Designing a minibinder for the thioester hydrolase YbgC

The target is the acyl-CoA thioester hydrolase YbgC from Gammaproteobacteria: MPESLAEFRLPIRVYVEDTDAGGIVFYANYLKYMERARTELMRSLGFDKPALFDDMQFVVSQVSLKYHSPAILDDQISVTAVLSKASRVTFEMTQHVFRGDELLVEGWVKVACINSTSKRPQGMPKPMFNALTENFNQQA

The starting binder has 73 residues: HNLVKFTSKYSRRDLMAMYEVLKYFYDRGVEGLTLTVTVTDPKTGEKQTATVEANREEMKEQIEQLKEELAKQ

The predicted pose of the binder on its target:
Amino acid sequence: MPESLAEFRLPIRVYVEDTDAGGIVFYANYLKYMERARTELMRSLGFDKPALFDDMQFVVSQVSLKYHSPAILDDQISVTAVLSKASRVTFEMTQHVFRGDELLVEGWVKVACINSTSKRPQGMPKPMFNALTENFNQQA
Amino acid sequence: HNLVKFTSKYSRRDLMAMYEVLKYFYDRGVEGLTLTVTVTDPKTGEKQTATVEANREEMKEQIEQLKEELAKQ
Repeated sequence: MPESLAEFRLPIRVYVEDTDAGGIVFYANYLKYMERARTELMRSLGFDKPALFDDMQFVVSQVSLKYHSPAILDDQISVTAVLSKASRVTFEMTQHVFRGDELLVEGWVKVACINSTSKRPQGMPKPMFNALTENFNQQA
Repeated sequence: HNLVKFTSKYSRRDLMAMYEVLKYFYDRGVEGLTLTVTVTDPKTGEKQTATVEANREEMKEQIEQLKEELAKQ
């Protein structure tokens, strides 16, 4: 059991508000679920976005997504976020959407750390970087 | 990069799905996107994949092509 990887799993029930007229989840809603999972991963590492990051923000710069099969109304799905790489100014996460054992959506994101005002790259606080890299390095 | 020529071989649902994702990230300033969707030929039911691999300008081009094809269907 690889406890060294920073990971969060977000359980979601699909409700009618998530779906189109045919009962299939709007593709944009997976992106929102994935963002929530990333937020909760950071929270699990001890980082409350507003309190810790007044002058920093995270923005997605690169994305890779593979949509295999849709989630449908009343599905119970699990949305994951797993850290796969980190530097002082970026990190990468692998994200999946499961229904039971079935992989519905594969994702990868590269997130840049920028100054909220200047929009230029900004190194994340050292405690945050250390928390991210400590978990990542444990898999070595 | 890898762009898709959108045609009537794509169902309206698949075209809308690709449009939603491209637009979502383009509007949010994403600089590179790789999007792979399992698509179904609406006539035959045959499944295959469509992959867009695009920078910002290519995403914009793909979004406009999707809008044009959706307008035909």

The site combines a target helix, carrying Y27, A28 and L31, with a target strand running from V60 to Y67. The binder lays its first helix across this surface and pairs its first strand with the target's through backbone hydrogen bonds. All structures and outcomes here are computed, and none has been confirmed by experiment.

Each round alters the parent, the best design so far. Residues belong to the binder unless marked as the target's.

1. Does N2H + G32L make a better or a worse binder? A better one, by prediction, and it becomes the parent. Loop position 2 has no lasting hold on the target either way. On the strand, L32 keeps glycine's backbone bonds to target S61 and V63 and adds a side chain against target Q62. Leucine also suits a strand better than glycine does, although the two changes are not separated.

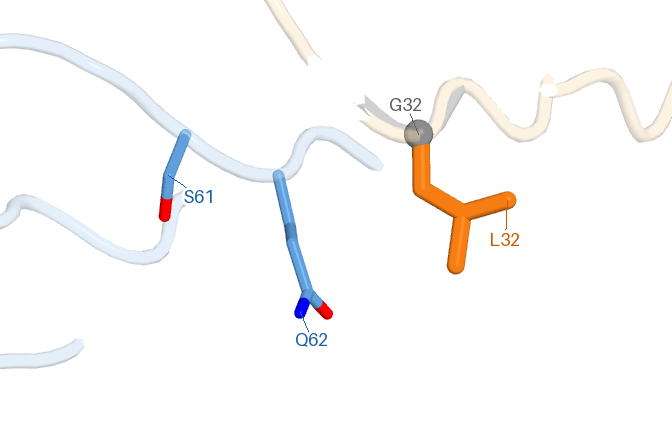
G32L beside target S61 and Q62, with the old side chain in gray, the new one in orange and target residues in blue. Only one of the repeated predictions is pictured each time, with dashes for its possible hydrogen bonds; the discussion ignores those that don't recur across predictions.

2. Should L35M be a priority to make? No, predicted binding falls. Strand residue L35 rests against target Y67, whereas methionine only grazes target L65 and Y67. The more flexible chain seems to fit less snugly in this pose.

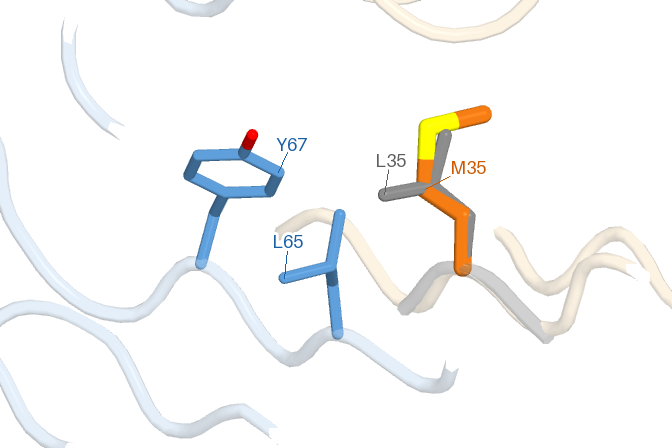
L35M with target L65 and Y67.

3. Where does Y24D + L32K belong: stronger, weaker or unchanged? Much weaker, as modelled. K32 keeps leucine's strand contacts, but helix residue D24 hardly reaches target L31, which tyrosine covered. V21 also loses that leucine, and E20 loses its hydrogen bonds. A short, charged side chain beside a hydrophobic patch is a plausible cause, though lysine may contribute.

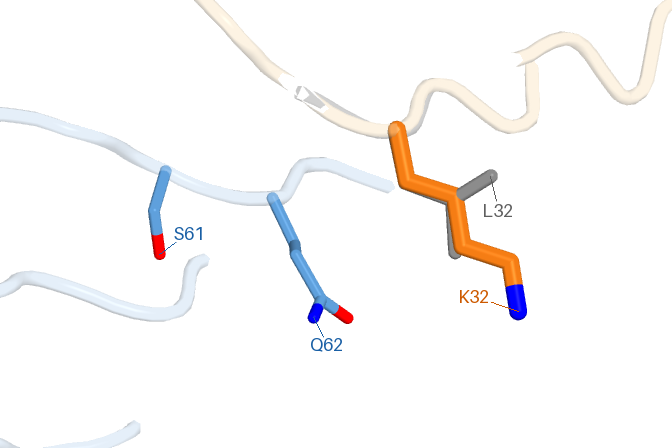
L32K with target S61 and Q62.

4. How does E20Y stack up against the parent? Behind it in predicted binding. From the helix, E20 touches target F26 and hydrogen-bonds to the backbone of target Y27 and A28. Tyrosine merely brushes target A28, and V37 loses target Y67. A carboxylate can accept bonds from exposed backbone NH groups, a job the bulky ring apparently cannot take over.

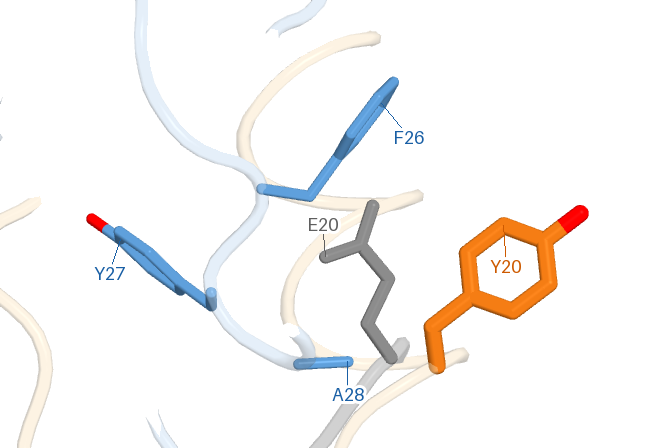
E20Y with target F26, Y27 and A28.

5. Does E31N + T34Y do anything to binding? Yes, it is predicted to weaken it. Loop residue 31 keeps its backbone bond to target S61, while strand residue 34 still pairs with target V63 and L65 and touches target S64. These unchanged contacts do not explain the loss.

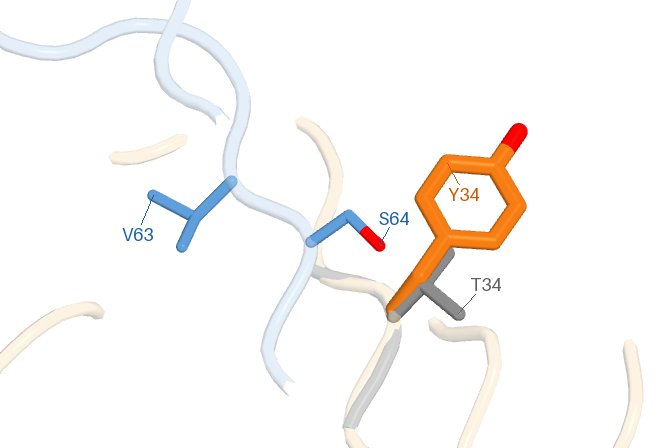
T34Y with target V63 and S64.

6. Is the binder better or worse with L33R? Better in the model, so the change is kept. L33 lay against target V63; arginine instead forms a backbone bond with target S61 as the pose shifts and the strand pairing slides by two residues. M16 and E20 gain contact with target Y27, and A17 with target Y67, while V21 leaves target Y27 and R13 loses target I24 and its salt bridge to target D20. The benefit probably comes from this rearrangement, since arginine's new bond needs no particular side chain.

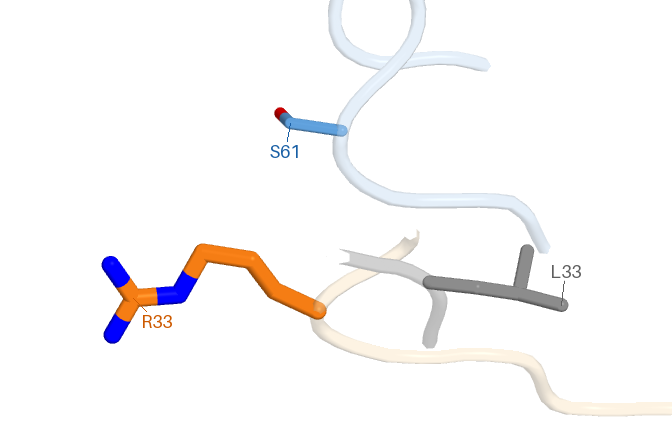
L33R with target S61, the old binder laid onto the new pose.

7. Does F25Y deserve priority? Not particularly, as predicted binding stays about the same and the parent stands. Either ring reaches from the helix to target L31, V60 and V63, so the added hydroxyl appears to matter little.

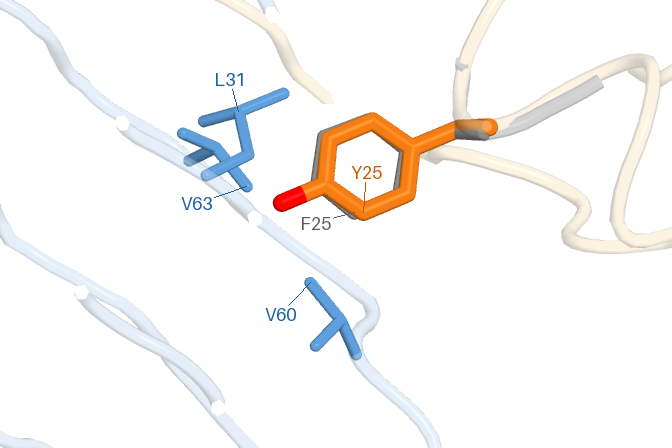
F25Y with target L31, V60 and V63.

8. Would A17V + R33M be stronger, weaker or no different? Far weaker, by prediction. Helix residue 17 keeps target Y27 but loses target Y67, and M33 settles against target V63 as the strand slips toward its starting alignment. M16 and E20 lose their hold on target Y27. Branched valine may crowd the helix contact, but either change could drive the shift.

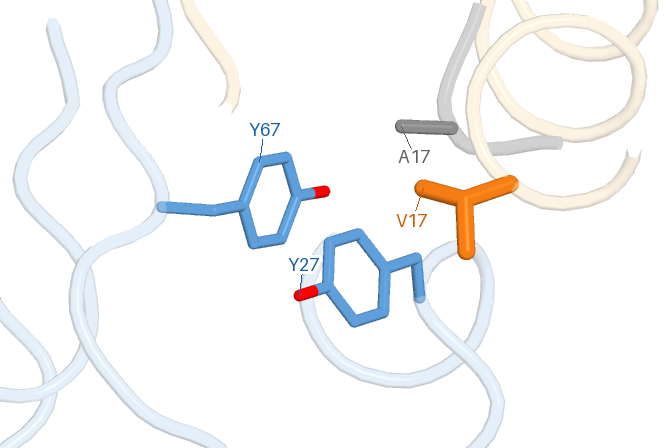
A17V with target Y27 and Y67.

9. How does F25L + T36V compare with the parent? Roughly level in the model, so neither is kept. L25 retains target L31 but not target V60 or V63, while R28 gains a salt bridge to target E35. On the strand, valine has threonine's shape and preserves its backbone bonds to target V63 and L65 and its contact with target S64.

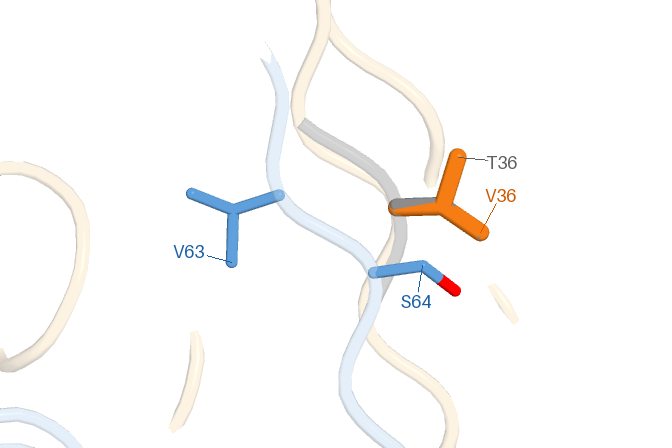
T36V with target V63 and S64.

10. Does F25L alone affect binding? Not really, the prediction is neutral. Again the smaller side chain reaches only target L31, and the R28 salt bridge appears, perhaps offsetting the lost contact. This suggests that T36V was also close to neutral in the previous round.

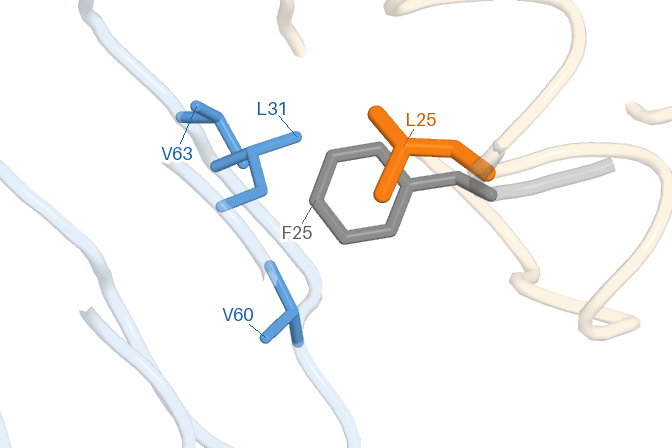
F25L with target L31, V60 and V63.

11. Does L32Q + T40S leave a better or a worse binder? A worse one, as computed. Polar glutamine gives up leucine's contacts with target V60 and S61. Further along the strand, serine loses threonine's backbone bond to target Y67 and its contact with target H68, and R33 also comes unpaired. Both ends of the strand seem to loosen, so neither change can take the blame alone.

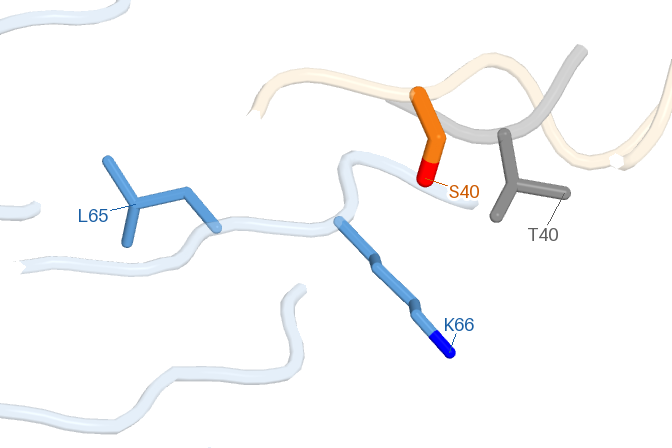
T40S with target L65 and K66, the old binder laid onto the new pose.

12. Is D14F + R33L worth prioritizing? Yes, predicted binding rises, and this is the new parent. Helix position 14 makes no persistent target contact as either residue, and the restored L33 only skims target V60, S61 and V63. V21 gains target Y67 and R28 bridges to target E35, though Y24 loses target A28 and K32. The shifted pairing survives without arginine. Only D14F distinguishes this design from the round 1 parent, so it seems to help indirectly, in a way its contacts do not reveal.

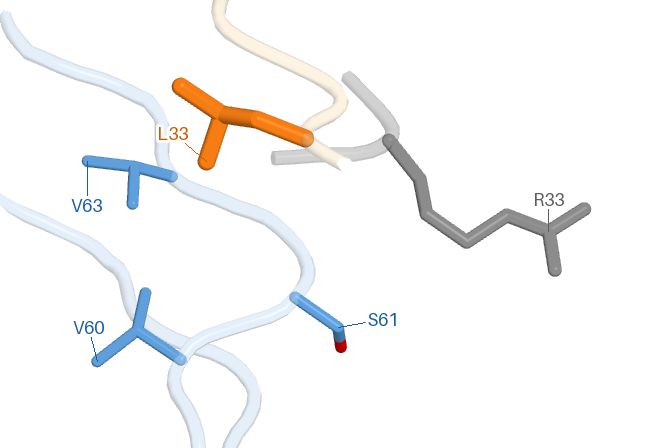
R33L with target V60, S61 and V63.

13. Which group does A17L fall into: stronger, weaker or unchanged? Weaker, the model says. Leucine adds target Y67 to alanine's contact with target Y27, but V21 loses target Y67 and T40 loses target H68. A larger side chain here may displace its neighbours, costing more than it adds.

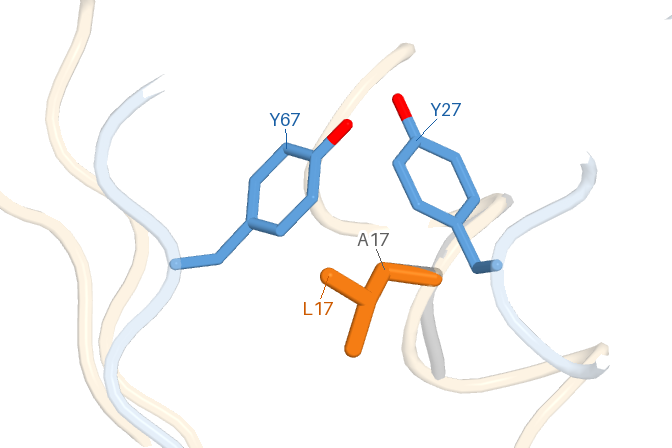
A17L with target Y27 and Y67.

14. Where does Y24V + V37A stand against the parent? Far behind in predicted binding. V24 still touches target L31 but cannot make tyrosine's hydrogen bond to target E35, and strand residue A37 stays against target Y67. The pose shifts, pulling M16 and E20 off target Y27. Both large losses that include a change at 24 remove its ring, which suggests it matters, though neither isolates it.

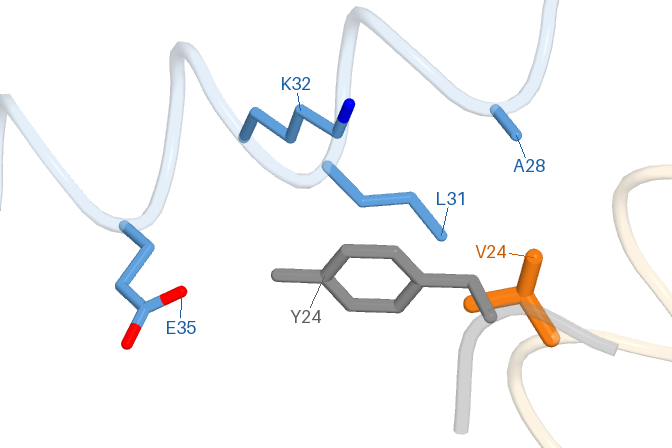
Y24V with target A28, L31, K32 and E35.

15. Does L33T make any difference? Very little in the model, and the parent stays. Leucine was already marginal at the interface, and threonine just brushes target S61. Even L35's loss of contact with target V63 carries no evident cost.

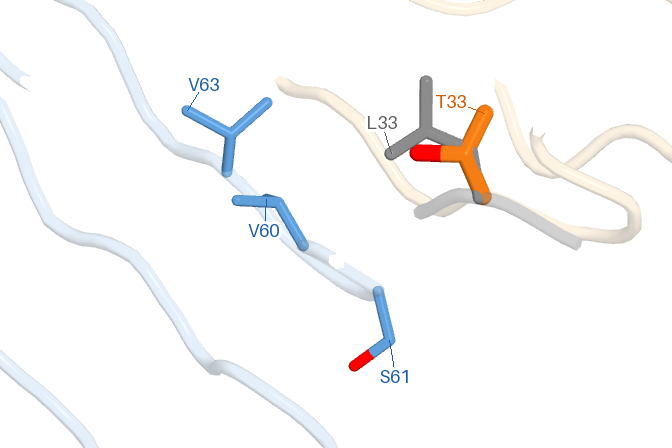
L33T with target V60, S61 and V63.

16. Does T40V improve the binder or worsen it? Neither, as predicted binding stays comparable. Valine keeps the backbone bond to target Y67 and the contact with target H68, so threonine's hydroxyl looks dispensable.

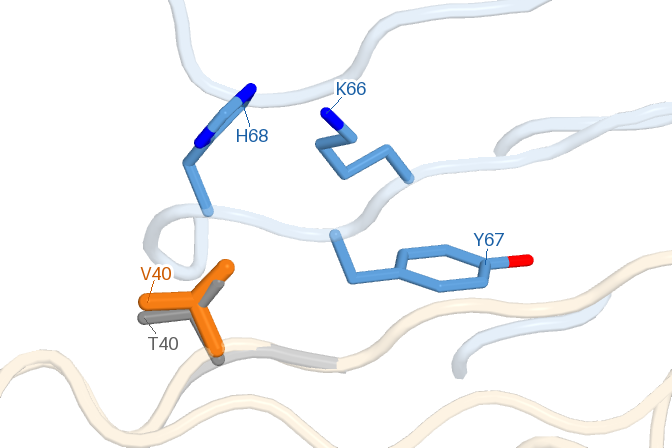
T40V with target K66, Y67 and H68.

17. Should T34S + L35A move up the queue? There is no particular reason, with predicted binding about unchanged. S34 still pairs with target S61 and V63 and touches target Q62, while A35 nearly loses target V63. Position 35 faced target Y67 in round 2, and its side chain seems to matter less in the shifted alignment.

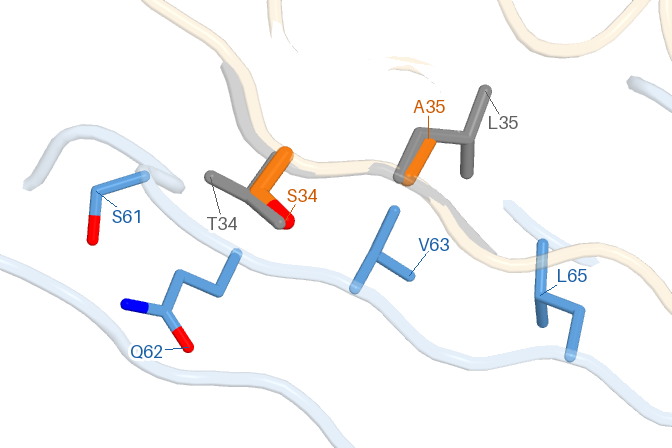
T34S + L35A with target S61, Q62, V63 and L65.

18. Is F25W stronger, weaker or much the same? Much the same, by prediction. Tryptophan covers target L31, V60 and V63 just as phenylalanine does, so this spot appears to have room for a bigger ring without rewarding it.

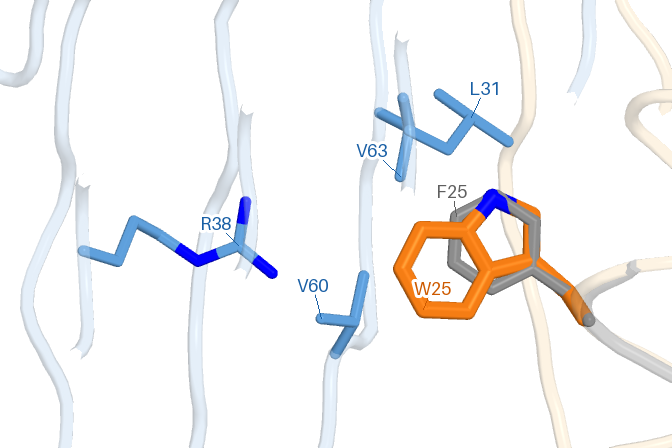
F25W with target L31, R38, V60 and V63.

19. How does A17D + T36V measure up to the parent? It trails in predicted binding. D17 stays against target Y27 and bonds to its backbone, but the pose shifts and V36 pairs with target L65 and Y67, as in the starting alignment. M16 loses target Y27, and E20 loses its bond there. T36V looked harmless in an earlier parent, making aspartate the likelier cause.

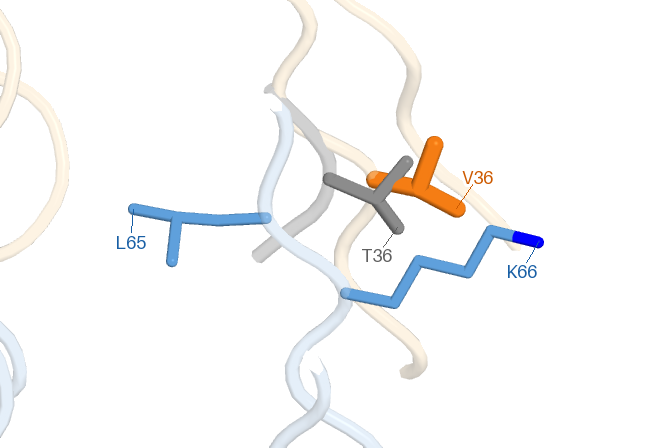
T36V with target L65 and K66, the old binder laid onto the new pose.

The best design comes from round 12 and carries N2H + D14F + G32L. It is predicted to bind far better than the start, with a confidently modelled interface: HHLVKFTSKYSRRFLMAMYEVLKYFYDRGVELLTLTVTVTDPKTGEKQTATVEANREEMKEQIEQLKEELAKQ

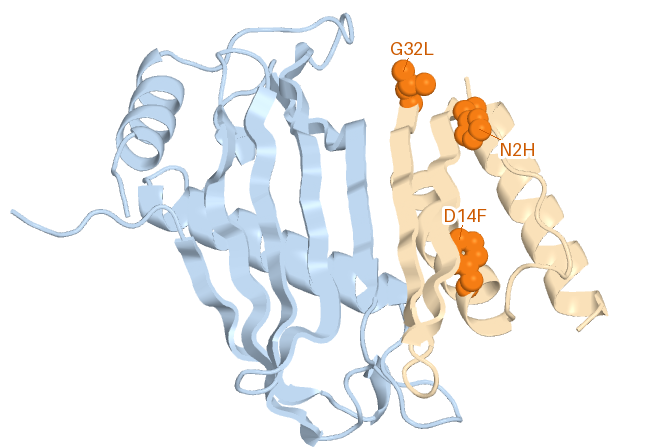
The final complex, with the target in pale blue, the binder in pale orange and side chains that differ from the start as orange spheres.

What does this target want from a binder? The predictions favor a strand whose residues 34, 36, 38 and 40 pair with the target backbone from S61 to Y67, with hydrophobic V37 and V39 against target Y67. Similarly shaped or smaller side chains are tolerated at 34, 36 and, in the case of valine, 40. Leucine at 32 and phenylalanine at 14 accompany the gains, although neither holds the target directly in the final pose.

On the helix, the predictions favor M16 and a small A17 against target Y27, and a glutamate at 20 to bond with the backbone of target Y27 and A28. They also favor hydrophobic V21 among target L31, L65 and Y67, and a tyrosine at 24 that covers target L31 and reaches target E35 alongside R28. Position 25 accepts leucine or any of the three aromatic residues tried. They disfavor larger or charged residues at 17, a bulky ring at 20, short side chains at 24, and changes that draw the binder back toward its starting pose.